Nanobody mutants against a small archaeal elongation factor domain

The most distinctive residue of this site is an aspartate in the middle of a target strand. Hydrophobic residues stand beside it in the sequence, a second aspartate follows two positions on, and an arginine lies close by. A binder here has to answer negative charge and greasy surface within a few side chains. The target is a transcription elongation factor from the archaeal TACK group, possibly only one domain of it. The binder is a nanobody, a single antibody domain that makes contact mainly through three loops, CDR1 to CDR3. All structures and all changes in binding described here are computed; none is measured.

Target: MGRKKRRRTFALKRVKRQSSMFRCPSCQHTSIVIDIDRKAGIARISCINCGLKRTIEVGEEEEQVDVYARFYDSFTEGT
Starting nanobody: DVQLVESGGGLVQPGGSLRLSCAASESISSDYNMAWYRQGPGEQRELVAVILSSGNPLYADSVKGRFTISRDNAKNMVYLLMSNLRPEDTAVYYCNRFWAEPWGQGTQVTVSS

Backbone model:
């Protein structure tokens, strides 16, 4: 079995907008909004559908998908 | 650092319309998610609408189809157009970056016949 070829790179401008289209682990709606405050070093996370709300610390290089992954893991642990 | 001043509230009859304005003292970063909230007497502050940095709006189910959030970054403004108002929409309305602090004084909306 051959190894995967690298994906082609195309001249796509970096997308400045980020869609906050994350699934809420509590109510299952795609209604999680993640707001990263680099100055404060935190992310504010809330579901507009069910009102779930969390604040977590963020590293300088973390993006919304990284924050979501940690939030999701922490939400599902300890049950 | 950014100060936000809400305005445009008032007394309106059921079915009426109001446009709320949120003026920032400094530029609102295009990367910020901005939101409107409301707080009725003895209630907790609740999220009403969000306008994402992408420009996409999100709404609580209780206001879908009646409220429209928008932003004008060039003018440092965020707006909430409220239509078909109901008595249960009576509250103090606040504007802020998504769940940030501090909060402004808000603007009172009263829907009553």
């Amino acid at each position: 079995m051959g190894r995967k070829k690298r994906r082609r790179t195309f001249a796509l401008k970096r997308v400045k907008r980020q869609s906050s289209m994350f699934r809420c682990p509590s109510c299952q709606h795609t209604s999680i909004v993640i707001d990263i405050d680099r100055k404060a070093g935190i992310a504010r996370i809330s579901c507009i559908n069910c009102g779930l709300k969390r604040t977590i610390e963020v590293g300088e290089e973390e993006e919304q998908v990284d924050v979501y992954a940690r939030f999701y893991d922490s939400f599902t642990e300890g049950t | 650092d950014v100060q936000l001043v809400e305005s445009g509230g008032g007394l309106v009859q059921p079915g009426g319309s109001l446009r709320l304005s949120c003026a920032a003292s400094e530029s609102i970063s295009s990367d910020y998610n901005m939101a409107w909230y409301r707080q009725g007497p003895g209630e907790q502050r609740e999220l009403v609408a969000v306008i994402l940095s992408s420009g996409n709006p999100l709404y609580a189910d209780s206001v879908k189809g009646r409220f429209t959030i928008s932003r004008d970054n060039a003018k440092n403004m965020v707006y909430l157009l409220m239509s078909n108002l109901r008595p249960e929409d009576t509250a103090v309305y606040y504007c802020n970056r998504f769940w940030a602090e501090p909060w402004g004084q808000g603007t009172q909306v009263t829907v009553s016949s």

Numbering runs sequentially along each chain as shown. The aspartate is target Asp35, its partner is Asp37 and the arginine is Arg44. In the starting model, binder Arg97 in CDR3 forms salt bridges with both aspartates, though it also sits near the like charge of Arg44. Binder Asn33 in CDR1 hydrogen-bonds to Asp35. Binder Phe98 covers Val33, Asp35, Arg44, Ile45 and Ser46, while Trp99 hydrogen-bonds to Ser46 and lies against Lys53. From CDR2, Leu52 rests on Ser20 and Val33, and framework Leu47 rests on Ile48.

Here Leu58 to Asn is examined. Leu58, in CDR2, only grazes target Val33 and Ile48. Binding to the target is predicted to be enhanced by the mutation, and this mutant becomes the best design so far. Asn58 now rests against Met21, and neighboring Leu52 gains contact with Ser19. The likely reason is this added contact, since a small polar side chain can sit at the edge of a mixed surface.

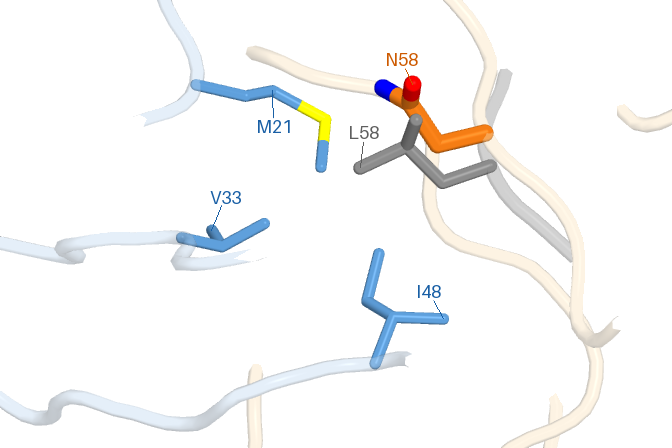
Binder Leu58 to Asn, with the old side chain in gray, the new one in orange and target residues Met21, Val33 and Ile48 in blue. Throughout, dashed lines are the polar contacts of just the one model drawn; the description keeps to bonds found in a majority of the models.

The next mutation is Asn33 to Thr in CDR1, where the asparagine side chain hydrogen-bonds to target Asp35. The predicted effect on binding is detrimental, and the best design so far keeps Asn33. Thr33 still lies against Asp35, but the hydrogen bond now comes from the binder's backbone. Losing the amide side chain's own bond probably accounts for the drop.

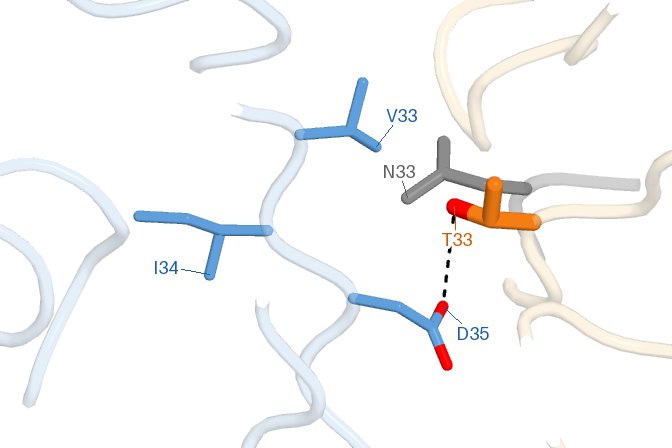
Binder Asn33 to Thr, shown with target residues Val33, Ile34 and Asp35.

Asn33 to Pro alters the same position, again replacing the side chain that bonds to Asp35. Predicted binding by this mutant trails that of the best design so far, which stays unchanged. Pro33 touches Asp35 without a hydrogen bond, and Arg97 loses its bond to the backbone of Ile36. Proline has no amide side chain to offer the aspartate, which likely contributes.

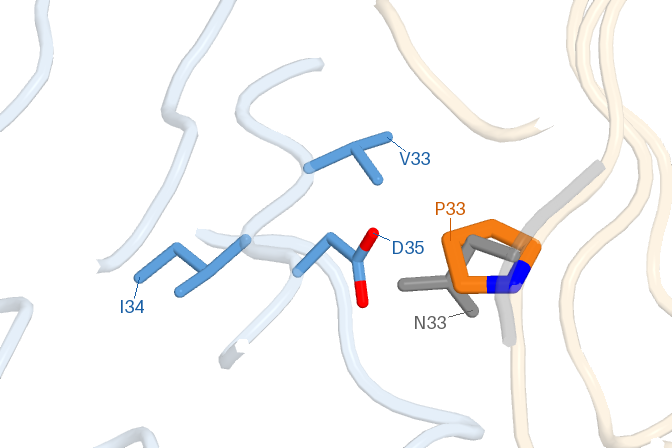
Binder Asn33 to Pro, shown with target residues Val33, Ile34 and Asp35.

Ser54 to Lys moves to CDR2, where the serine makes only light contact with target Arg17, Gln18 and Ser19. Taken on its own, the mutation appears to disfavor binding in the prediction, so Ser54 stays. Lys54 merely skims Ser19, and Phe98 no longer rests on Arg44. A positive charge brought near Arg17 is probably unwelcome, since like charges repel.

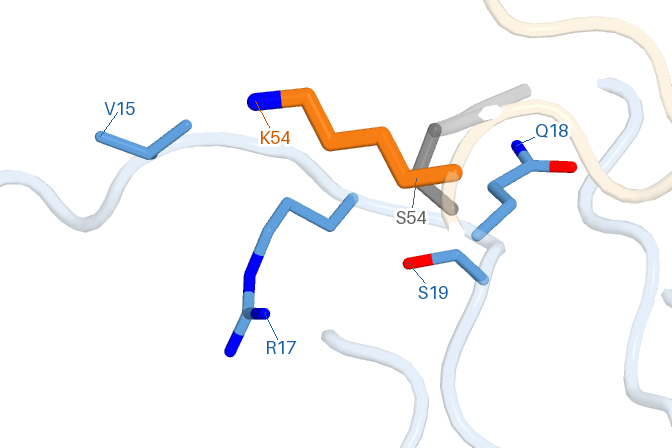
Binder Ser54 to Lys, shown with target residues Val15, Arg17, Gln18 and Ser19.

Asn33 to Leu returns to CDR1 and the hydrogen bond to Asp35. As far as binding the target goes, this mutation is predicted to be strongly detrimental, and it is not carried forward. The model settles on no reliable placement, so there are no new contacts to read. Leucine cannot hydrogen-bond through its side chain, a plausible handicap beside a charged aspartate.

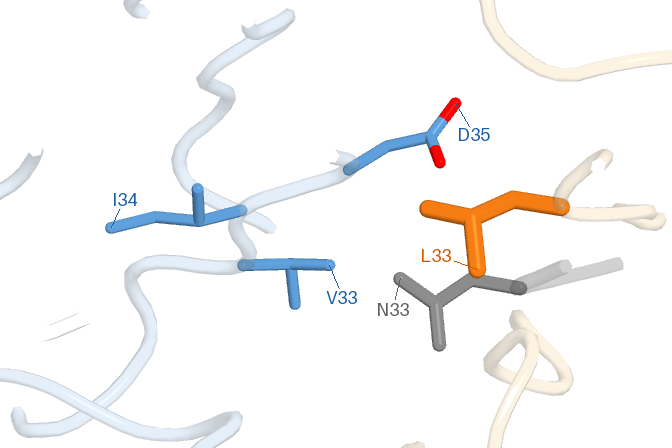
Binder Asn33 to Leu, shown with target residues Val33, Ile34 and Asp35.

Here Leu52 to Val is examined. In the best design so far, this CDR2 leucine lies against target Ser19, Met21 and Val33. Binding is predicted to be greatly diminished by the mutation, and Leu52 remains. The mutant's position on the target is too uncertain to describe. Valine is shorter than leucine and probably fills this patch less well.

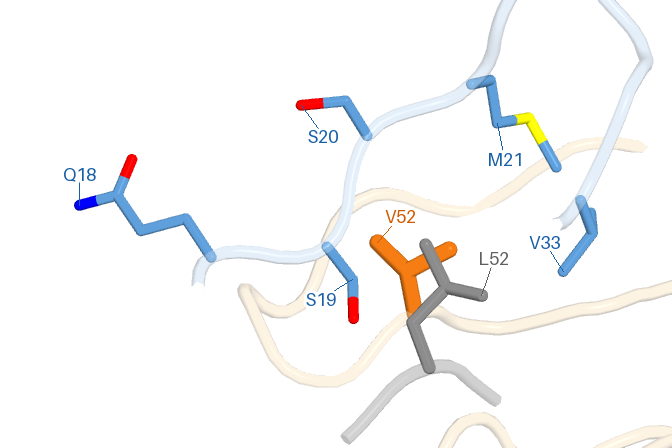
Binder Leu52 to Val, shown with target residues Gln18, Ser19, Ser20, Met21 and Val33.

Asn58 to Asp changes the residue introduced by the first mutant, whose side chain rests on target Met21. The predicted effect on binding is severely detrimental, and Asn58 is kept. No trustworthy arrangement of the complex emerges. The two side chains are nearly the same size, so the new negative charge, placed near hydrophobic Met21, is the likelier problem.

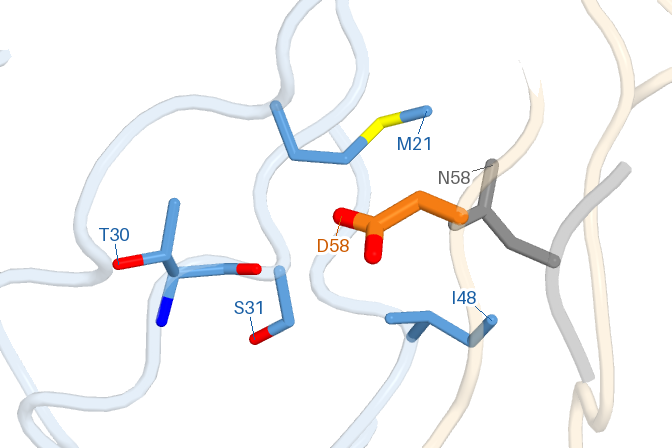
Binder Asn58 to Asp, shown with target residues Met21, Thr30, Ser31 and Ile48.

Trp99 to Asp falls in CDR3, where the tryptophan hydrogen-bonds to target Ser46 and covers both Ser46 and Lys53. Predicted binding by this mutant trails that of the best design so far, and Trp99 stays. Asp99 does gain a salt bridge with Lys53. That charge pairing apparently does not repay the loss of the broad aromatic surface.

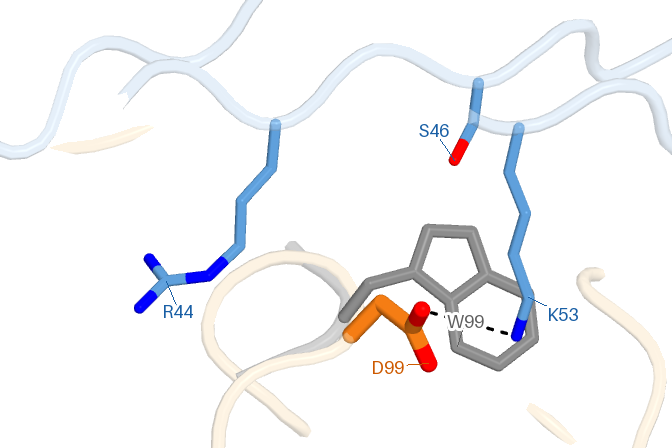
Binder Trp99 to Asp, shown with target residues Arg44, Ser46 and Lys53.

Asn33 to Tyr again replaces the side chain bonded to Asp35, this time with a large aromatic one that carries a hydroxyl. Taken on its own, the mutation appears in the prediction to disfavor binding strongly, and the best design so far is unchanged. The model gives no dependable view of the new side chain. Tyrosine can still hydrogen-bond, so its bulk is the more likely difficulty.

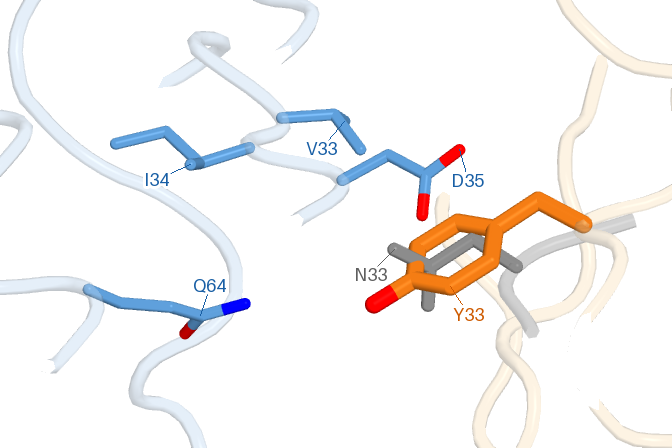
Binder Asn33 to Tyr, shown with target residues Val33, Ile34, Asp35 and Gln64.

Ala100 to Trp lies at the end of the CDR3 contact, where the small alanine just reaches target Arg44. As far as binding goes, the mutation is predicted to be strongly detrimental, and Ala100 remains. The complex cannot be placed with confidence. A tryptophan is far larger than an alanine, and there may be no room for it here.

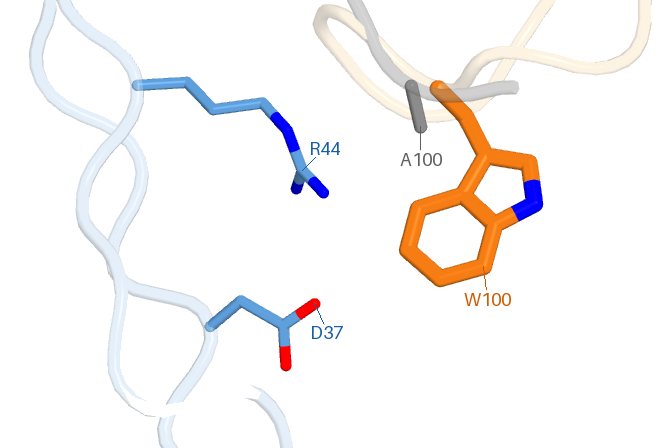
Binder Ala100 to Trp, shown with target residues Asp37 and Arg44.

Here Ala100 to Pro is examined, at the same spot with its slight contact to Arg44. Binding is predicted to be greatly diminished by it, so alanine is retained again. Once more the model offers no firm placement. Size is a weaker explanation this time; proline restricts the backbone, which may disturb the loop that carries Arg97, Phe98 and Trp99.

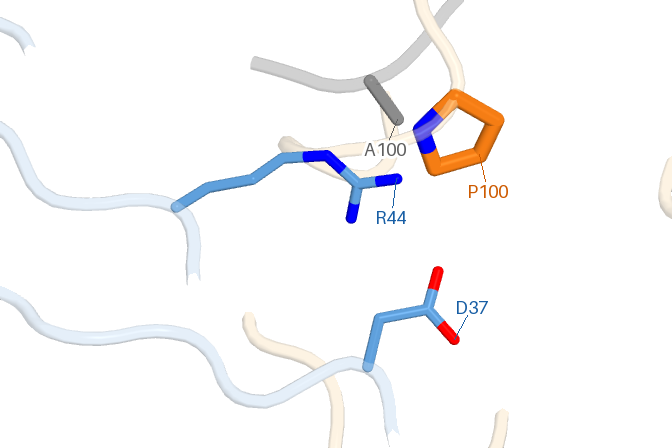
Binder Ala100 to Pro, with the variant laid onto the earlier design's pose beside target residues Asp37 and Arg44.

Phe98 to Ile changes the center of CDR3, where the phenylalanine spans target Val33, Asp35, Arg44, Ile45 and Ser46. The predicted effect on binding is highly favorable, and this mutant becomes the best design so far. Ile98 keeps only Val33 and Asp35. Around it, Val50 gains Val33, Leu52 gains Ser20 and Arg97 lies against Asp35, while Asn33 gives up its bond to that aspartate. A smaller hydrophobic residue may let the neighbors settle closer, although the contacts do not prove it.

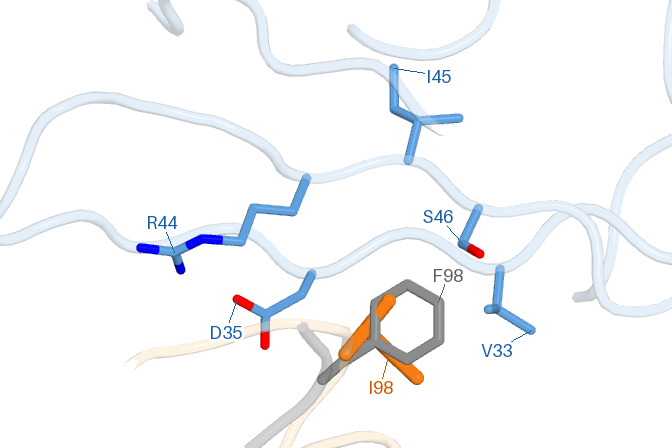
Binder Phe98 to Ile, shown with target residues Val33, Asp35, Arg44, Ile45 and Ser46.

Val50 to Ala trims a CDR2 side chain that now lies against target Val33 and Ile48. Predicted binding by this mutant falls far short of the best design so far, and Val50 stays. Ala50 holds on to Ile48 but loses Val33. The smaller side chain likely leaves part of the hydrophobic surface uncovered.

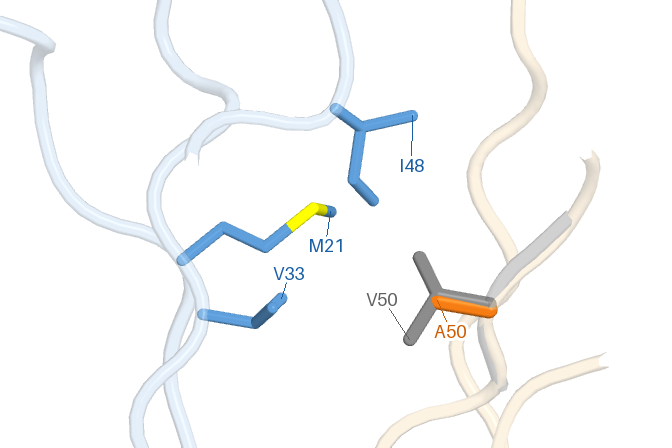
Binder Val50 to Ala, shown with target residues Met21, Val33 and Ile48.

Ala100 to Asn again starts from the alanine that lightly meets Arg44. Taken on its own, the mutation appears binding-neutral in the prediction, and it is not carried forward. Asn100 hydrogen-bonds to Arg44, as does the backbone of Trp99, and Arg97 no longer crowds that like charge. Asn33, however, loses a hydrogen bond to Ser19. These gains and losses may roughly cancel.

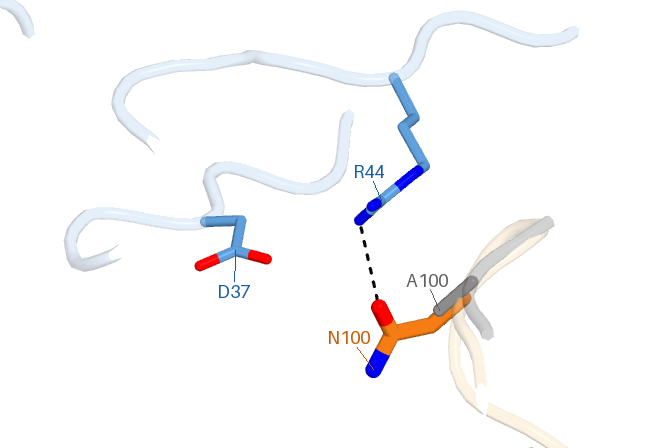
Binder Ala100 to Asn, shown with target residues Asp37 and Arg44.

Tyr59 to Val concerns a CDR2 residue at the rim, where the tyrosine has only faint contact with target Ile48. As far as binding the target goes, the mutation is predicted to be beneficial, and this mutant becomes the best design so far. Val59 meets Ile48 just as faintly. The changes lie elsewhere: Asn33 exchanges its bond to Ser19 for one to Gln18, Leu52 reaches Gln18 and Ser53 reaches Arg17. The direct contact therefore does not explain the gain; an indirect shift of the loops is possible.

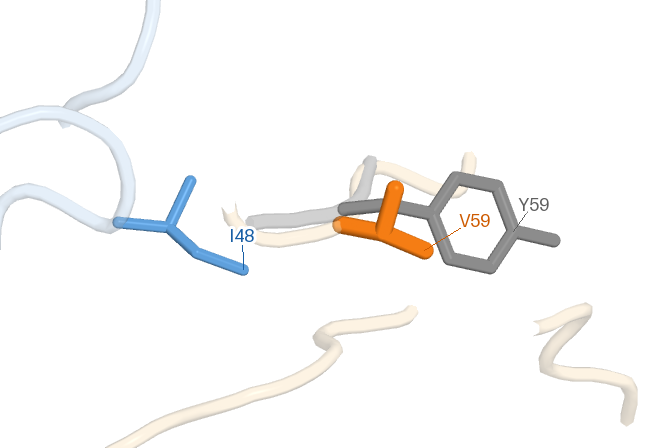
Binder Tyr59 to Val, shown with target residue Ile48.

Here Asn33 to Ile is examined. In the best design so far, the asparagine side chain hydrogen-bonds to Gln18 and to the backbone of Ile34. Binding is predicted to be greatly diminished by the mutation, and Asn33 remains. Ile33 only brushes Gln18, Val33, Ile34 and Asp35. New hydrogen bonds form elsewhere, including one from Arg97 to the backbone of Ile36, but Val50 loses Val33 and Asn58 loses Ile48. An aliphatic side chain cannot replace the lost polar bonds, which is probably the main cost.

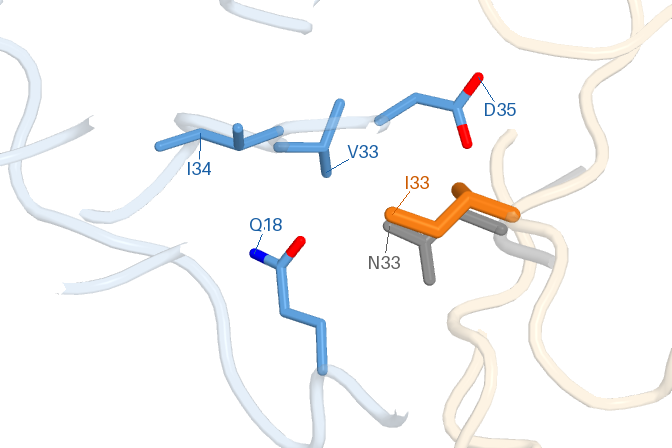
Binder Asn33 to Ile, shown with target residues Gln18, Val33, Ile34 and Asp35.

Trp99 to Ser replaces the tryptophan that hydrogen-bonds to Ser46 and covers Lys53. The predicted effect on binding is severely detrimental, and Trp99 is kept. Ser99 still bonds to Ser46 and touches Arg44, but contact with Lys53 is gone, as are the links from Asn33 and Leu52 to Gln18 and from Ser53 to Arg17. Keeping the hydrogen bond is evidently not enough; the missing aromatic bulk is the likely cause, as it may be with aspartate.

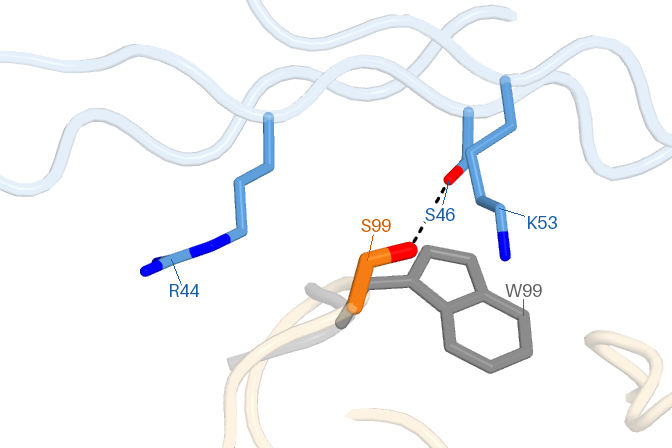
Binder Trp99 to Ser, shown with target residues Arg44, Ser46 and Lys53.

Leu52 to Phe enlarges the CDR2 side chain that lies against Gln18, Ser20, Met21 and Val33. Predicted binding by this mutant trails far behind that of the best design so far, and Leu52 stays. Phe52 keeps all those contacts and adds Ser19, and Arg97 gains a salt bridge with Asp37. Yet Val50 and Asn58 both lose Ile48. The larger ring probably displaces its neighbors, so more contact at one position does not mean a better fit overall.

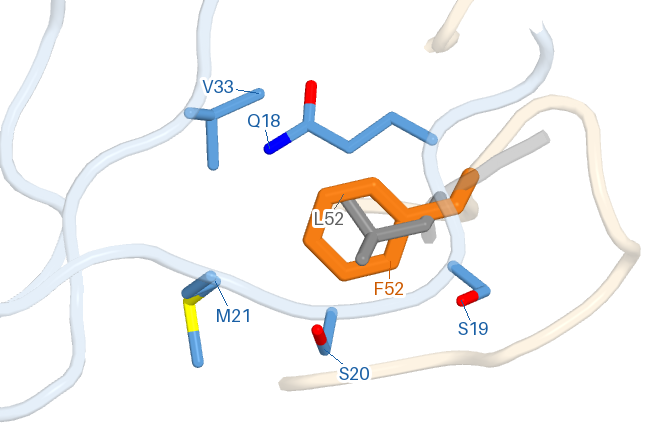
Binder Leu52 to Phe, shown with target residues Gln18, Ser19, Ser20, Met21 and Val33.

Pro57 to Ala alters a CDR2 residue that barely reaches target Met21. Taken on its own, the mutation appears binding-neutral in the prediction, and the proline is retained. Ala57 has the same slight contact. Asn33 additionally touches Val33, and Asn56 bonds to the backbone of Ser19, but neither shift brings a predicted benefit. A small change at so light a contact is plausibly of little consequence.

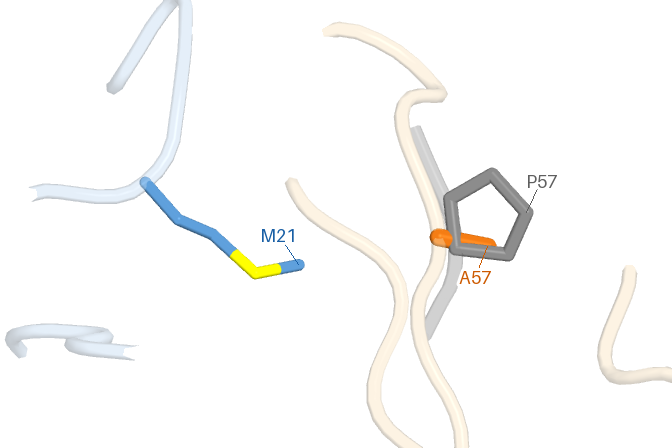
Binder Pro57 to Ala, shown with target residue Met21.

The overall best is the mutant that combines Leu58 to Asn, Phe98 to Ile and Tyr59 to Val. Its predicted binding is far better than that of the starting nanobody, and its modelled interface is confident.

Final nanobody: DVQLVESGGGLVQPGGSLRLSCAASESISSDYNMAWYRQGPGEQRELVAVILSSGNPNVADSVKGRFTISRDNAKNMVYLLMSNLRPEDTAVYYCNRIWAEPWGQGTQVTVSS

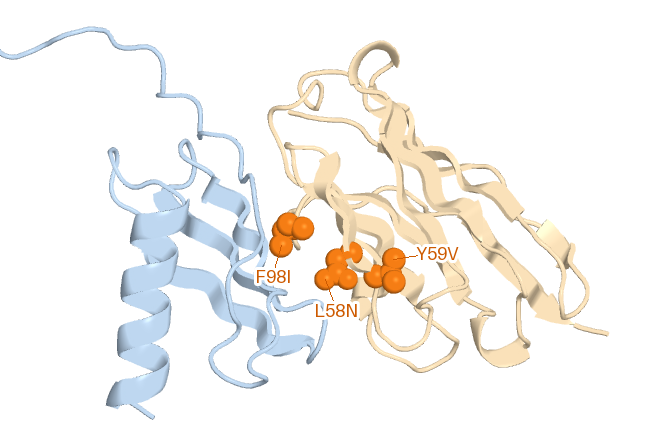
The whole final complex, with the target in pale blue, the binder in pale orange and the side chains that differ from the start as orange spheres.

What the predictions favor at this site is a closely fitted hydrophobic center with polar and charged contacts around it. Position 52 favors leucine: shorter valine and larger phenylalanine both fare far worse. Position 50 favors valine over alanine, consistent with a need to cover Val33 and Ile48. Position 98 favors isoleucine over phenylalanine, so a compact hydrophobic side chain seems to suit the surface by Val33 and Asp35 better than a broad ring.

Position 33 favors asparagine. Its hydrogen-bonding partner shifts among Asp35, Ser19, Gln18 and the backbone of Ile34 as the design changes, yet every replacement tried is predicted to be worse, whether small, rigid, greasy or aromatic. Position 99 favors tryptophan, because neither a salt bridge to Lys53 nor a retained bond to Ser46 makes up for its loss. Position 58 favors neutral asparagine over both leucine and aspartate. Arg97 pairs with Asp35 in the final model, which suits the charges, but no mutation tests it directly.

At the edges, position 100 accepts alanine or asparagine but not tryptophan or proline, and position 57 accepts proline or alanine. Valine is favored over tyrosine at position 59, for reasons the contacts leave open. The things to avoid are added positive charge near Arg17, negative charge beside Met21, and bulk where a small side chain already fits. A new hydrogen bond or salt bridge is worth having only if the neighboring contacts survive it.